# Side-chain preferences of a minibinder against a bacterial CSD domain-containing protein

The target is a bacterial CSD domain-containing protein.

Target sequence: MNKQALINEDTVSRTELIEGQVKWYKPEKGYGFLIPDDHSEDIFMHFSVLDAAGCKLVEAGDRIVCEVGTGKKGRQVFRIIEIKFAAGKSKDFSTKISQSLTSYPESLEELEGNIKWFNPMKGFGFVTSHQRGEDIFLPADVLRGAGYASLEPGTRVLVKVSRSERGPEVRMLKVIR

Starting binder sequence: SSRSLRLVKQAIRRRVRRYKRRGMPFEEMRREVYFLLARLMRVYPDLTSEDLEEVADVIDEAR

In silico complex, binder last:
């Protein structure tokens, strides 16, 4: 029983967060490879991790942030955290649809949540959404517009949220009971 | 925390360095990095408030 090695080394050495770009992806084969930004060896990416991220197709040049581990045949993607599609053809079609849906300011989504963390010196924080199970970026300008310099963690809020390819962002905020 | 904090700080530093090399203005870079952090918080729900303070400091180092 080696608690020290299990706690410190196994957790850190088993997975890495890697950013890179798609080298190629063959949908008919169900896999492809990433070129890591750190110039290490190419990383295998199976269709299942794309599917789990809600994406059916990527192309060379698309950028991916992912959790990477060692499999029996080398390094492979275990989970995709972020996909940023390169400008261009059919992959822009998917991005354009996403931007179009989230570019309608009059249709901001209204959500209840709690302040997870806010730092006035840094000028940002996060709201945890009860309904979405996600953390939403909260700029200081929004808090100031609502009349607050800061709010404590756990404070209940009603927020209006915009969504873009980057993610959700709080645009308006009201403290509630 | 040694659990997830090291991995998150490393990922944030790599993204920040890439944006700086491309000449992205600090405020624009900071906003882009906040969205990545929000996603990483879901992957590593064990990050504490103290951990988030450390990550925020890493972002500000790029000023």
């Amino acid at each position: 029983m080696n608690k020290q090695a299990l706690i410190n080394e196994d957790t850190v050495s088993r997975t890495e967060l890697i950013e890179g770009q798609v080298k190629w992806y063959k949908p008919e084969k169900g896999y492809g490879f990433l070129i890591p930004d750190d110039h290490s060896e190419d990383i295998f990416m199976h269709f299942s991790v794309l599917d789990a991220a809600g994406c059916k197709l990527v192309e060379a040049g698309d950028r991916i942030v992912c959790e990477v581990g060692t499999g029996k045949k080398g390094r492979q993607v275990f989970r995709i955290i972020e996909i940023k599609f390169a400008a261009g053809k059919s992959k822009d079609f998917s991005t354009k649809i996403s931007q179009s849906l989230t570019s309608y300011p009059e249709s901001l989504e209204e959500l209840e949540g709690n302040i997870k963390w806010f730092n006035p010196m840094k000028g940002f924080g996060f709201v945890t959404s009860h309904q979405r199970g996600e953390d939403i970026f909260l700029p200081a300008d929004v808090l100031r517009g609502a009349g607050y310099a800061s709010l404590e963690p756990g404070t209940r809020v009603l927020v209006k949220v915009s969504r873009s390819e980057r993610g959700p962002e709080v645009r308006m905020l009201k403290v509630i009971r | 925390s040694s659990r997830s904090l090291r991995l998150v700080k490393q990922a944030i530093r790599r993204r920040v360095r890439r944006y700086k090399r491309r000449g992205m203005p600090f405020e624009e870079m900071r906003r882009e990095v906040y969205f990545l952090l929000a996603r990483l918080m879901r992957v590593y729900p064990d990050l504490t408030s103290e951990d988030l303070e450390e990550v925020a400091d890493v972002i500000d180092e790029a000023r």

All structures and outcomes below reflect how a prediction model sees the interface, and none comes from an experiment.

## Helix 2 and its neighbours

The first variant, R30→F in helix 2 of the binder, is predicted to be damaging. R30 forms a hydrogen bond to the backbone of target K122, which a phenylalanine side chain cannot supply. Losing that bond may be the cause, but the variant cannot be placed reliably on the target. The starting design remains the baseline.

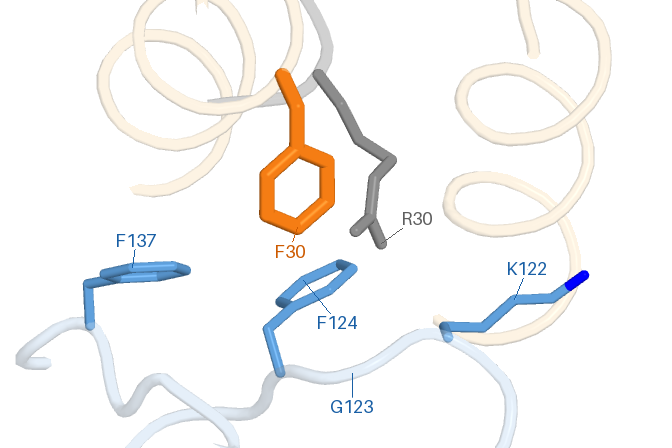
R30→F beside target K122, G123, F124 and F137, with the old side chain in gray, the new one in orange and target residues in blue. Here and below, any dashes link polar atoms that lie close in one sampled model; the text counts only contacts that most of the models share.

With L36→W/R39→Y, predicted binding is greatly reduced. In the baseline, L36 rests against target V65, while R39 contacts target I81, pairs with E82 and hydrogen-bonds to the backbone of R166. The variant has no dependable modelled position. Two bulky rings may crowd this stretch of helix 2, though neither can be blamed individually, and both are discarded.

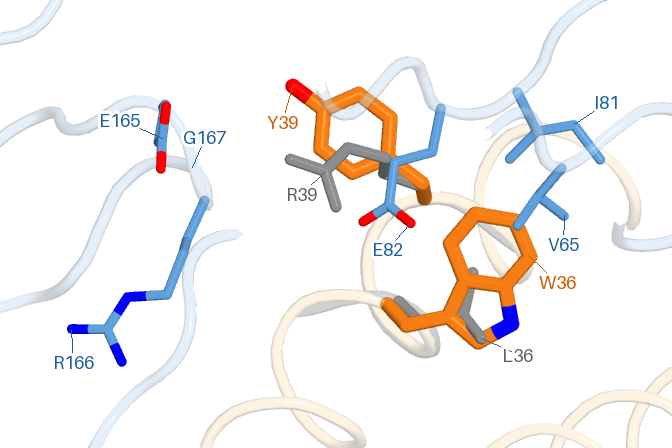
L36→W/R39→Y, laid onto the earlier design's pose, near target V65, I81, E82 and R166.

Y34→I, also in helix 2, is predicted to be strongly advantageous. The tyrosine lies against target F124 and F137; isoleucine keeps both and also reaches F126. A compact, branched hydrophobic side chain seems to fit among these rings better than a long aromatic one with a polar tip. Although binder R39 loses contact with target I81, this variant becomes the baseline.

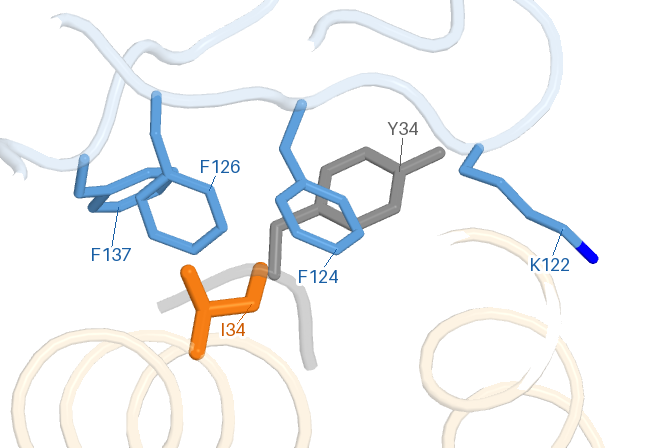
Y34→I among target F124, F126 and F137.

Predicted binding improves with E32→D/E53→N, in helices 2 and 3. The shorter D32 exchanges a salt bridge with target R166 for one with K84. N53 preserves the glutamate's hydrogen bonds to target W117 and N119 but no longer leans on the tryptophan. A neutral amide may suit these uncharged partners, yet the gain cannot be assigned to either substitution alone. Both enter the baseline.

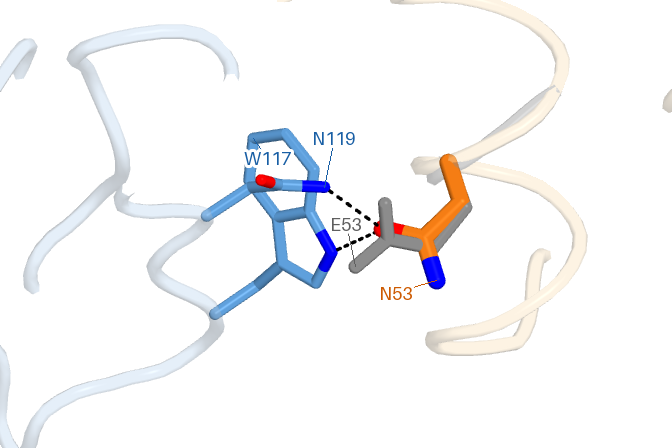
E53→N beside target W117 and N119, with the old binder laid onto the new pose.

## The binder's N-terminal end and position 52

R3→H, in helix 1, leaves predicted binding unchanged. The arginine hydrogen-bonds to the backbone of target S13 and T15, whereas histidine only grazes T15. Those bonds appear dispensable, and the baseline stands.

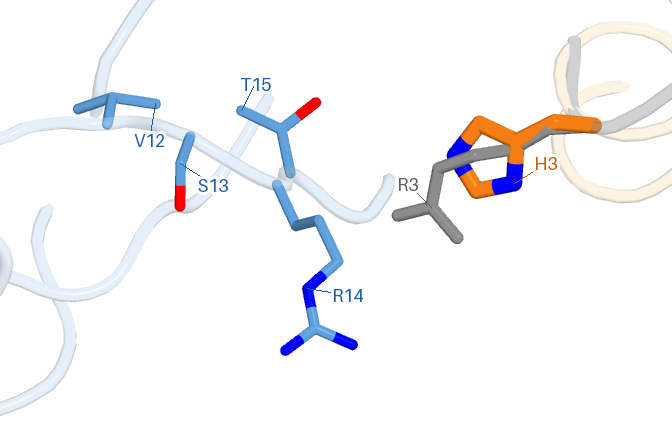
R3→H near target V12, S13, R14 and T15.

The pair R3→L/L52→Y is predicted to be tolerated. L3 touches target S13 without the arginine's hydrogen bonds. In helix 3, Y52 retains the leucine's contact with target W117 and extends to K116, while binder A56 loses touch with W117. There seems to be room for a ring at position 52, but the pair brings no net benefit and is not kept.

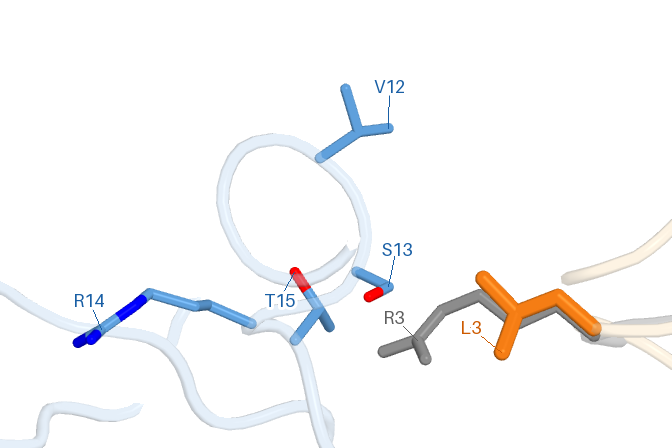
R3→L near target V12, S13, R14 and T15.

For S1→E, the prediction is again one of no change. The terminal serine only brushes target E9, and the glutamate finds no lasting partner. A charge so far from the core of the interface probably matters little, and S1 stays.

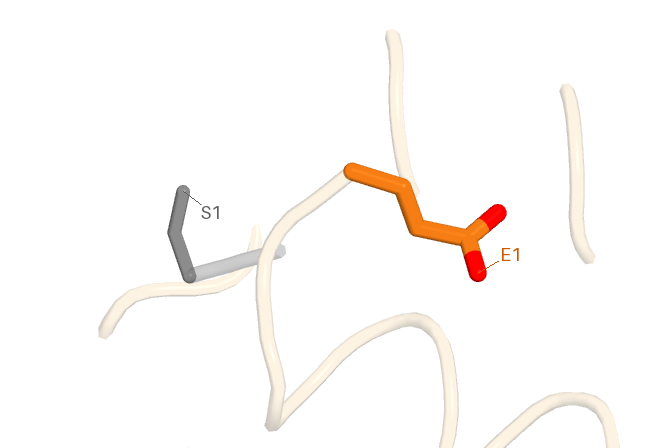
S1→E, with the old binder laid onto the new pose and no target residue close enough to be drawn.

## The middle of helix 2

F35→I is predicted to be tolerated. The phenylalanine spans target F137, R166, G167, P168 and E169, and isoleucine covers the same patch except for P168 and E169. Nearby, binder R31 gains contact with target F137 and E28 pairs with target R166, which may compensate. The baseline retains F35.

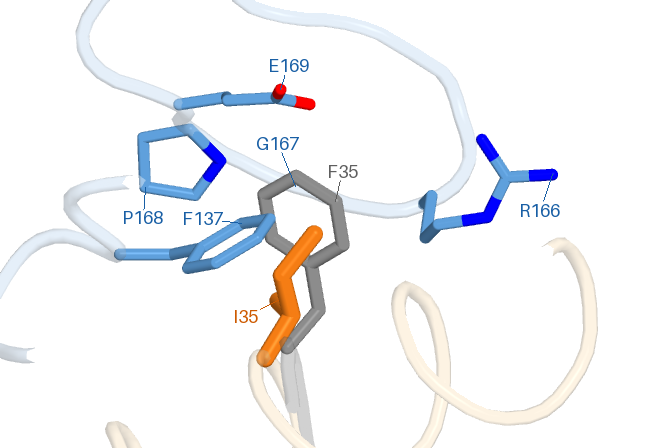
F35→I against target F137, R166, G167, P168 and E169.

A large reduction in predicted binding follows I34→W/F35→Y. W34 touches target F124 and F137 but misses F126, just as the original tyrosine does. Y35 gains a hydrogen bond to target E169 and loses P168, and binder R42 gives up its salt bridge with target D135. The parallel with Y34 suggests that large rings fit position 34 poorly, although Y35 may share the blame. Neither is adopted.

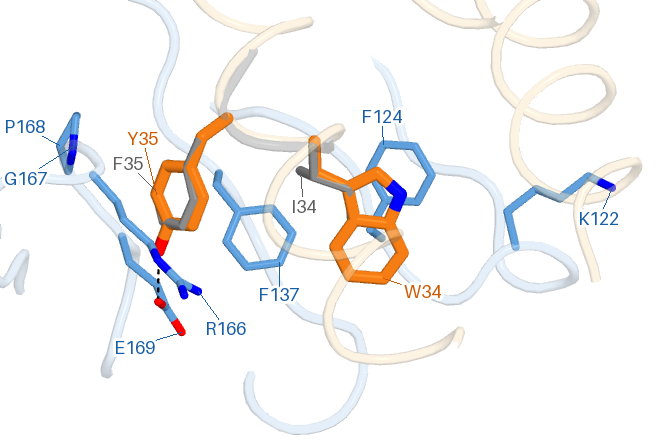
I34→W/F35→Y beside target F124, F137, R166, G167 and E169.

## Helix 1 and the flanks of helix 2

R42→H/V43→K, at the end of helix 2, has no appreciable effect on predicted binding. H42 keeps the arginine's hydrogen bond to the backbone of target G133 but loses its contact with E134 and its salt bridge with D135. V43 sits against target E67 and I81, whereas K43 has no stable partner. The binder shifts, gaining contacts with target F124 and W117 that may offset these losses. The baseline is retained.

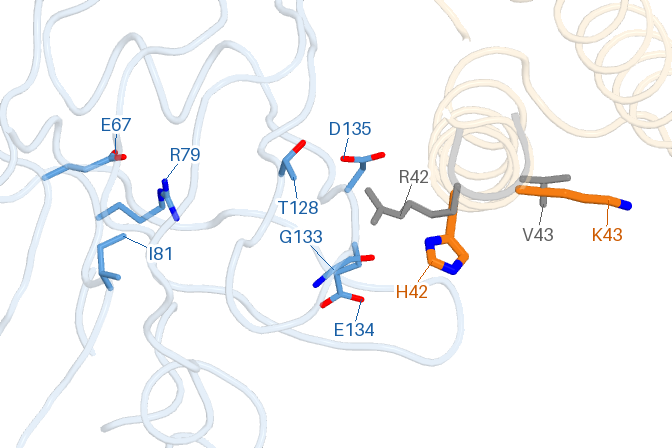
R42→H/V43→K near target E67, I81, G133, E134 and D135.

R18→L/R42→K is likewise predicted to be tolerated. In helix 1, leucine removes salt bridges with target E19 and D37, along with a potentially repulsive approach to R63. K42 remains positive but makes only glancing contact with target G133. The salt bridges of both arginines thus appear expendable, although the variant does not displace the baseline.

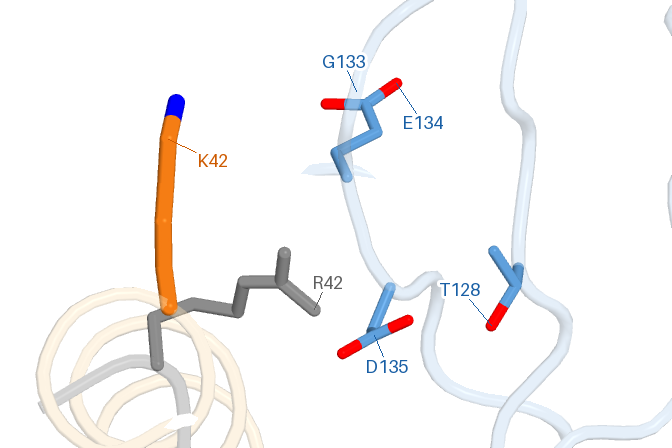
R42→K near target T128, G133, E134 and D135.

Predicted binding holds steady with A11→M/E28→D. In helix 1, methionine extends the alanine's contact with target L17 to I18, E19 and V65, while either acid at position 28 only skims target R166. Covering more of this surface brings no evident reward, and the pair is set aside.

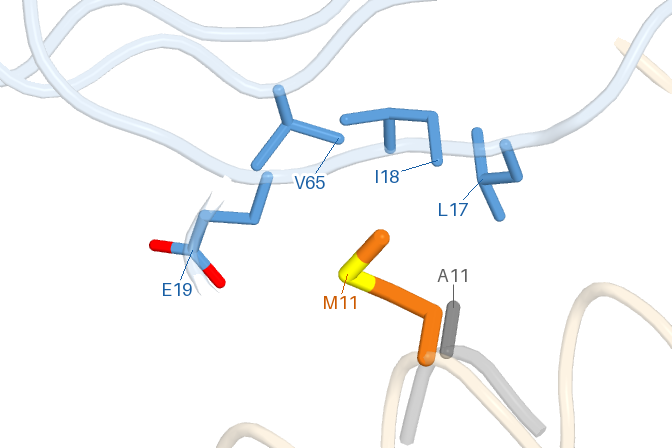
A11→M against target L17, I18, E19 and V65.

S1→A/F35→A is predicted to be tolerated as well. A1 makes no persistent contact, and A35 surrenders nearly all the surface that the phenylalanine covers. Binder R31 newly contacts target F137 and R166 and hydrogen-bonds to the R166 backbone, perhaps standing in for the ring. Position 35 looks less demanding than its extensive contacts imply, but the baseline keeps both original residues.

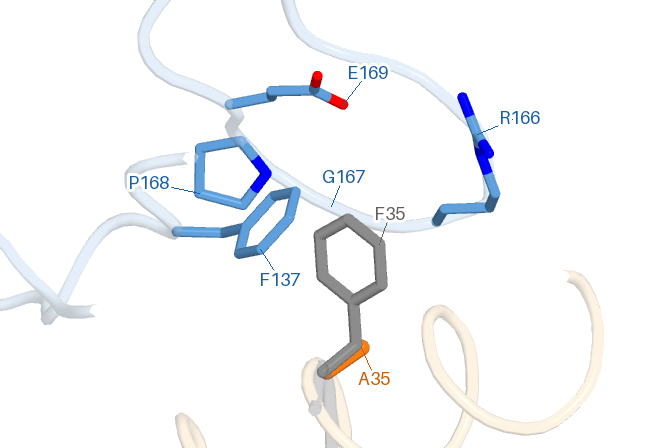
F35→A beside target F137, R166, G167, P168 and E169.

With A11→Q/R39→L, predicted binding is essentially the same. Q11 hydrogen-bonds to the backbone of target L17, while L39 loses the salt bridge with target E82 and the hydrogen bond to the R166 backbone. The binder moves, and helix 1 rearranges its polar contacts. Since arginine is replaceable here, its loss alone is unlikely to explain the damage predicted for L36→W/R39→Y. Neither substitution is carried forward.

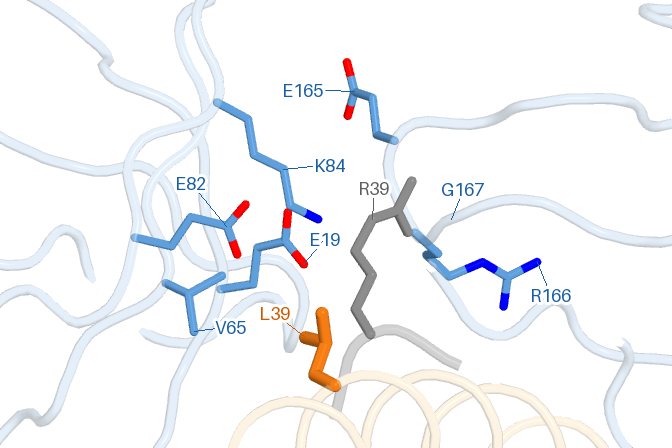
R39→L near target E19, V65, E82 and R166.

## Helix 3 and position 32

D32→E/S49→Q is predicted to be advantageous. Restoring glutamate at position 32 trades the salt bridge with target K84 for the original one with R166. In helix 3, S49 scarcely reaches target W117, but the longer glutamine lies against W117 and P153 and hydrogen-bonds to the backbone of K116. These new contacts are a plausible source of the gain, although the glutamate may also contribute. Both join the baseline.

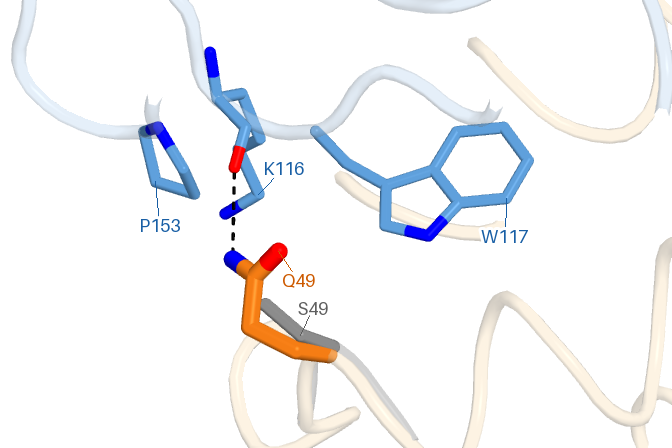
S49→Q beside target K116, W117 and P153, with the old binder laid onto the new pose.

Q49→R/N53→L reduces predicted binding. R49 still touches target W117 and P153 but lacks the bond to the K116 backbone. L53 contacts target K122 and cannot reproduce the asparagine's hydrogen bonds to W117 and N119. Helix 3 seems to benefit from well-placed polar groups here, though the two losses cannot be separated. The baseline keeps both amides.

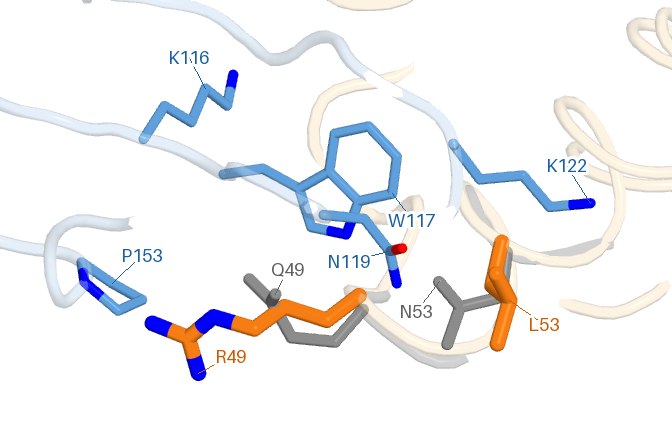
Q49→R/N53→L near target K116, W117, N119, K122 and P153, with the old binder laid onto the new pose.

E32→M/D57→N is predicted to be damaging. Methionine stays against target R166 without the salt bridge, and N57 in helix 3 replaces a salt bridge to target K122 with a hydrogen bond. The binder also shifts. Weaker attraction to these basic residues is a likely cause, but either substitution could dominate, and neither is kept.

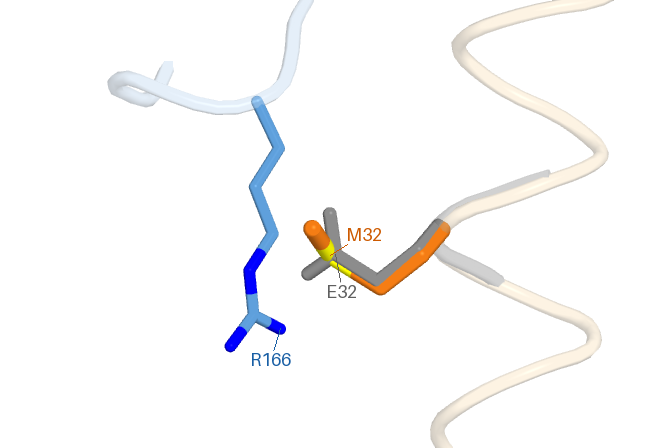
E32→M beside target R166, with the old binder laid onto the new pose.

## What the target wants from a binder

The best design carries Y34→I/S49→Q/E53→N, with position 32 returned to glutamate. Its predicted binding is greatly improved over the start, and its interface is modelled with confidence.

Final binder sequence: SSRSLRLVKQAIRRRVRRYKRRGMPFEEMRREVIFLLARLMRVYPDLTQEDLNEVADVIDEAR

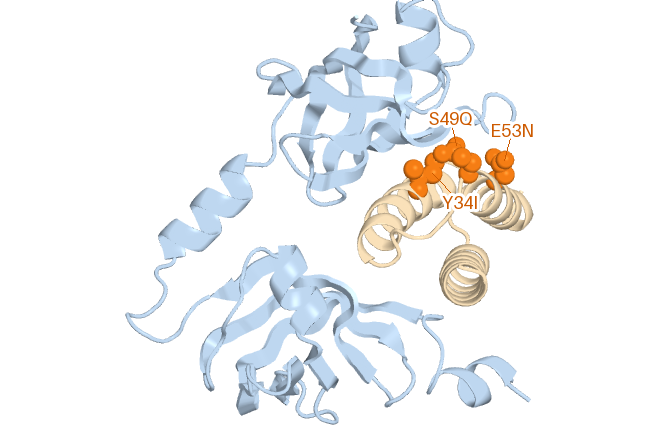
The whole final complex, with the target in pale blue, the binder in pale orange and the side chains that differ from the start as orange spheres.

The predictions favor a binder that covers the target's aromatic surface with helices 2 and 3. The clearest preference is for a compact, branched hydrophobic residue at binder position 34, where isoleucine meets target F124, F126 and F137. Around it, binder L37, A38 and M41 contact target F126, while L52 and A56 cover target W117.

At the rim, the predictions favor polar side chains: arginine at binder position 30 for the backbone of target K122, and amides at 49 and 53 for the target's K116 backbone, W117 and N119. They also favor acids at binder positions 32 and 57, facing target R166 and K122. Except at position 30, this evidence comes from paired substitutions.

Binder positions 35, 39 and 42 accept smaller side chains, and the helix 1 substitutions make little predicted difference. The predictions argue against large rings at 34, phenylalanine at 30, bulky aromatics at 36 and 39 together, replacing both amides at 49 and 53 with arginine and leucine, and neutralizing both acids at 32 and 57.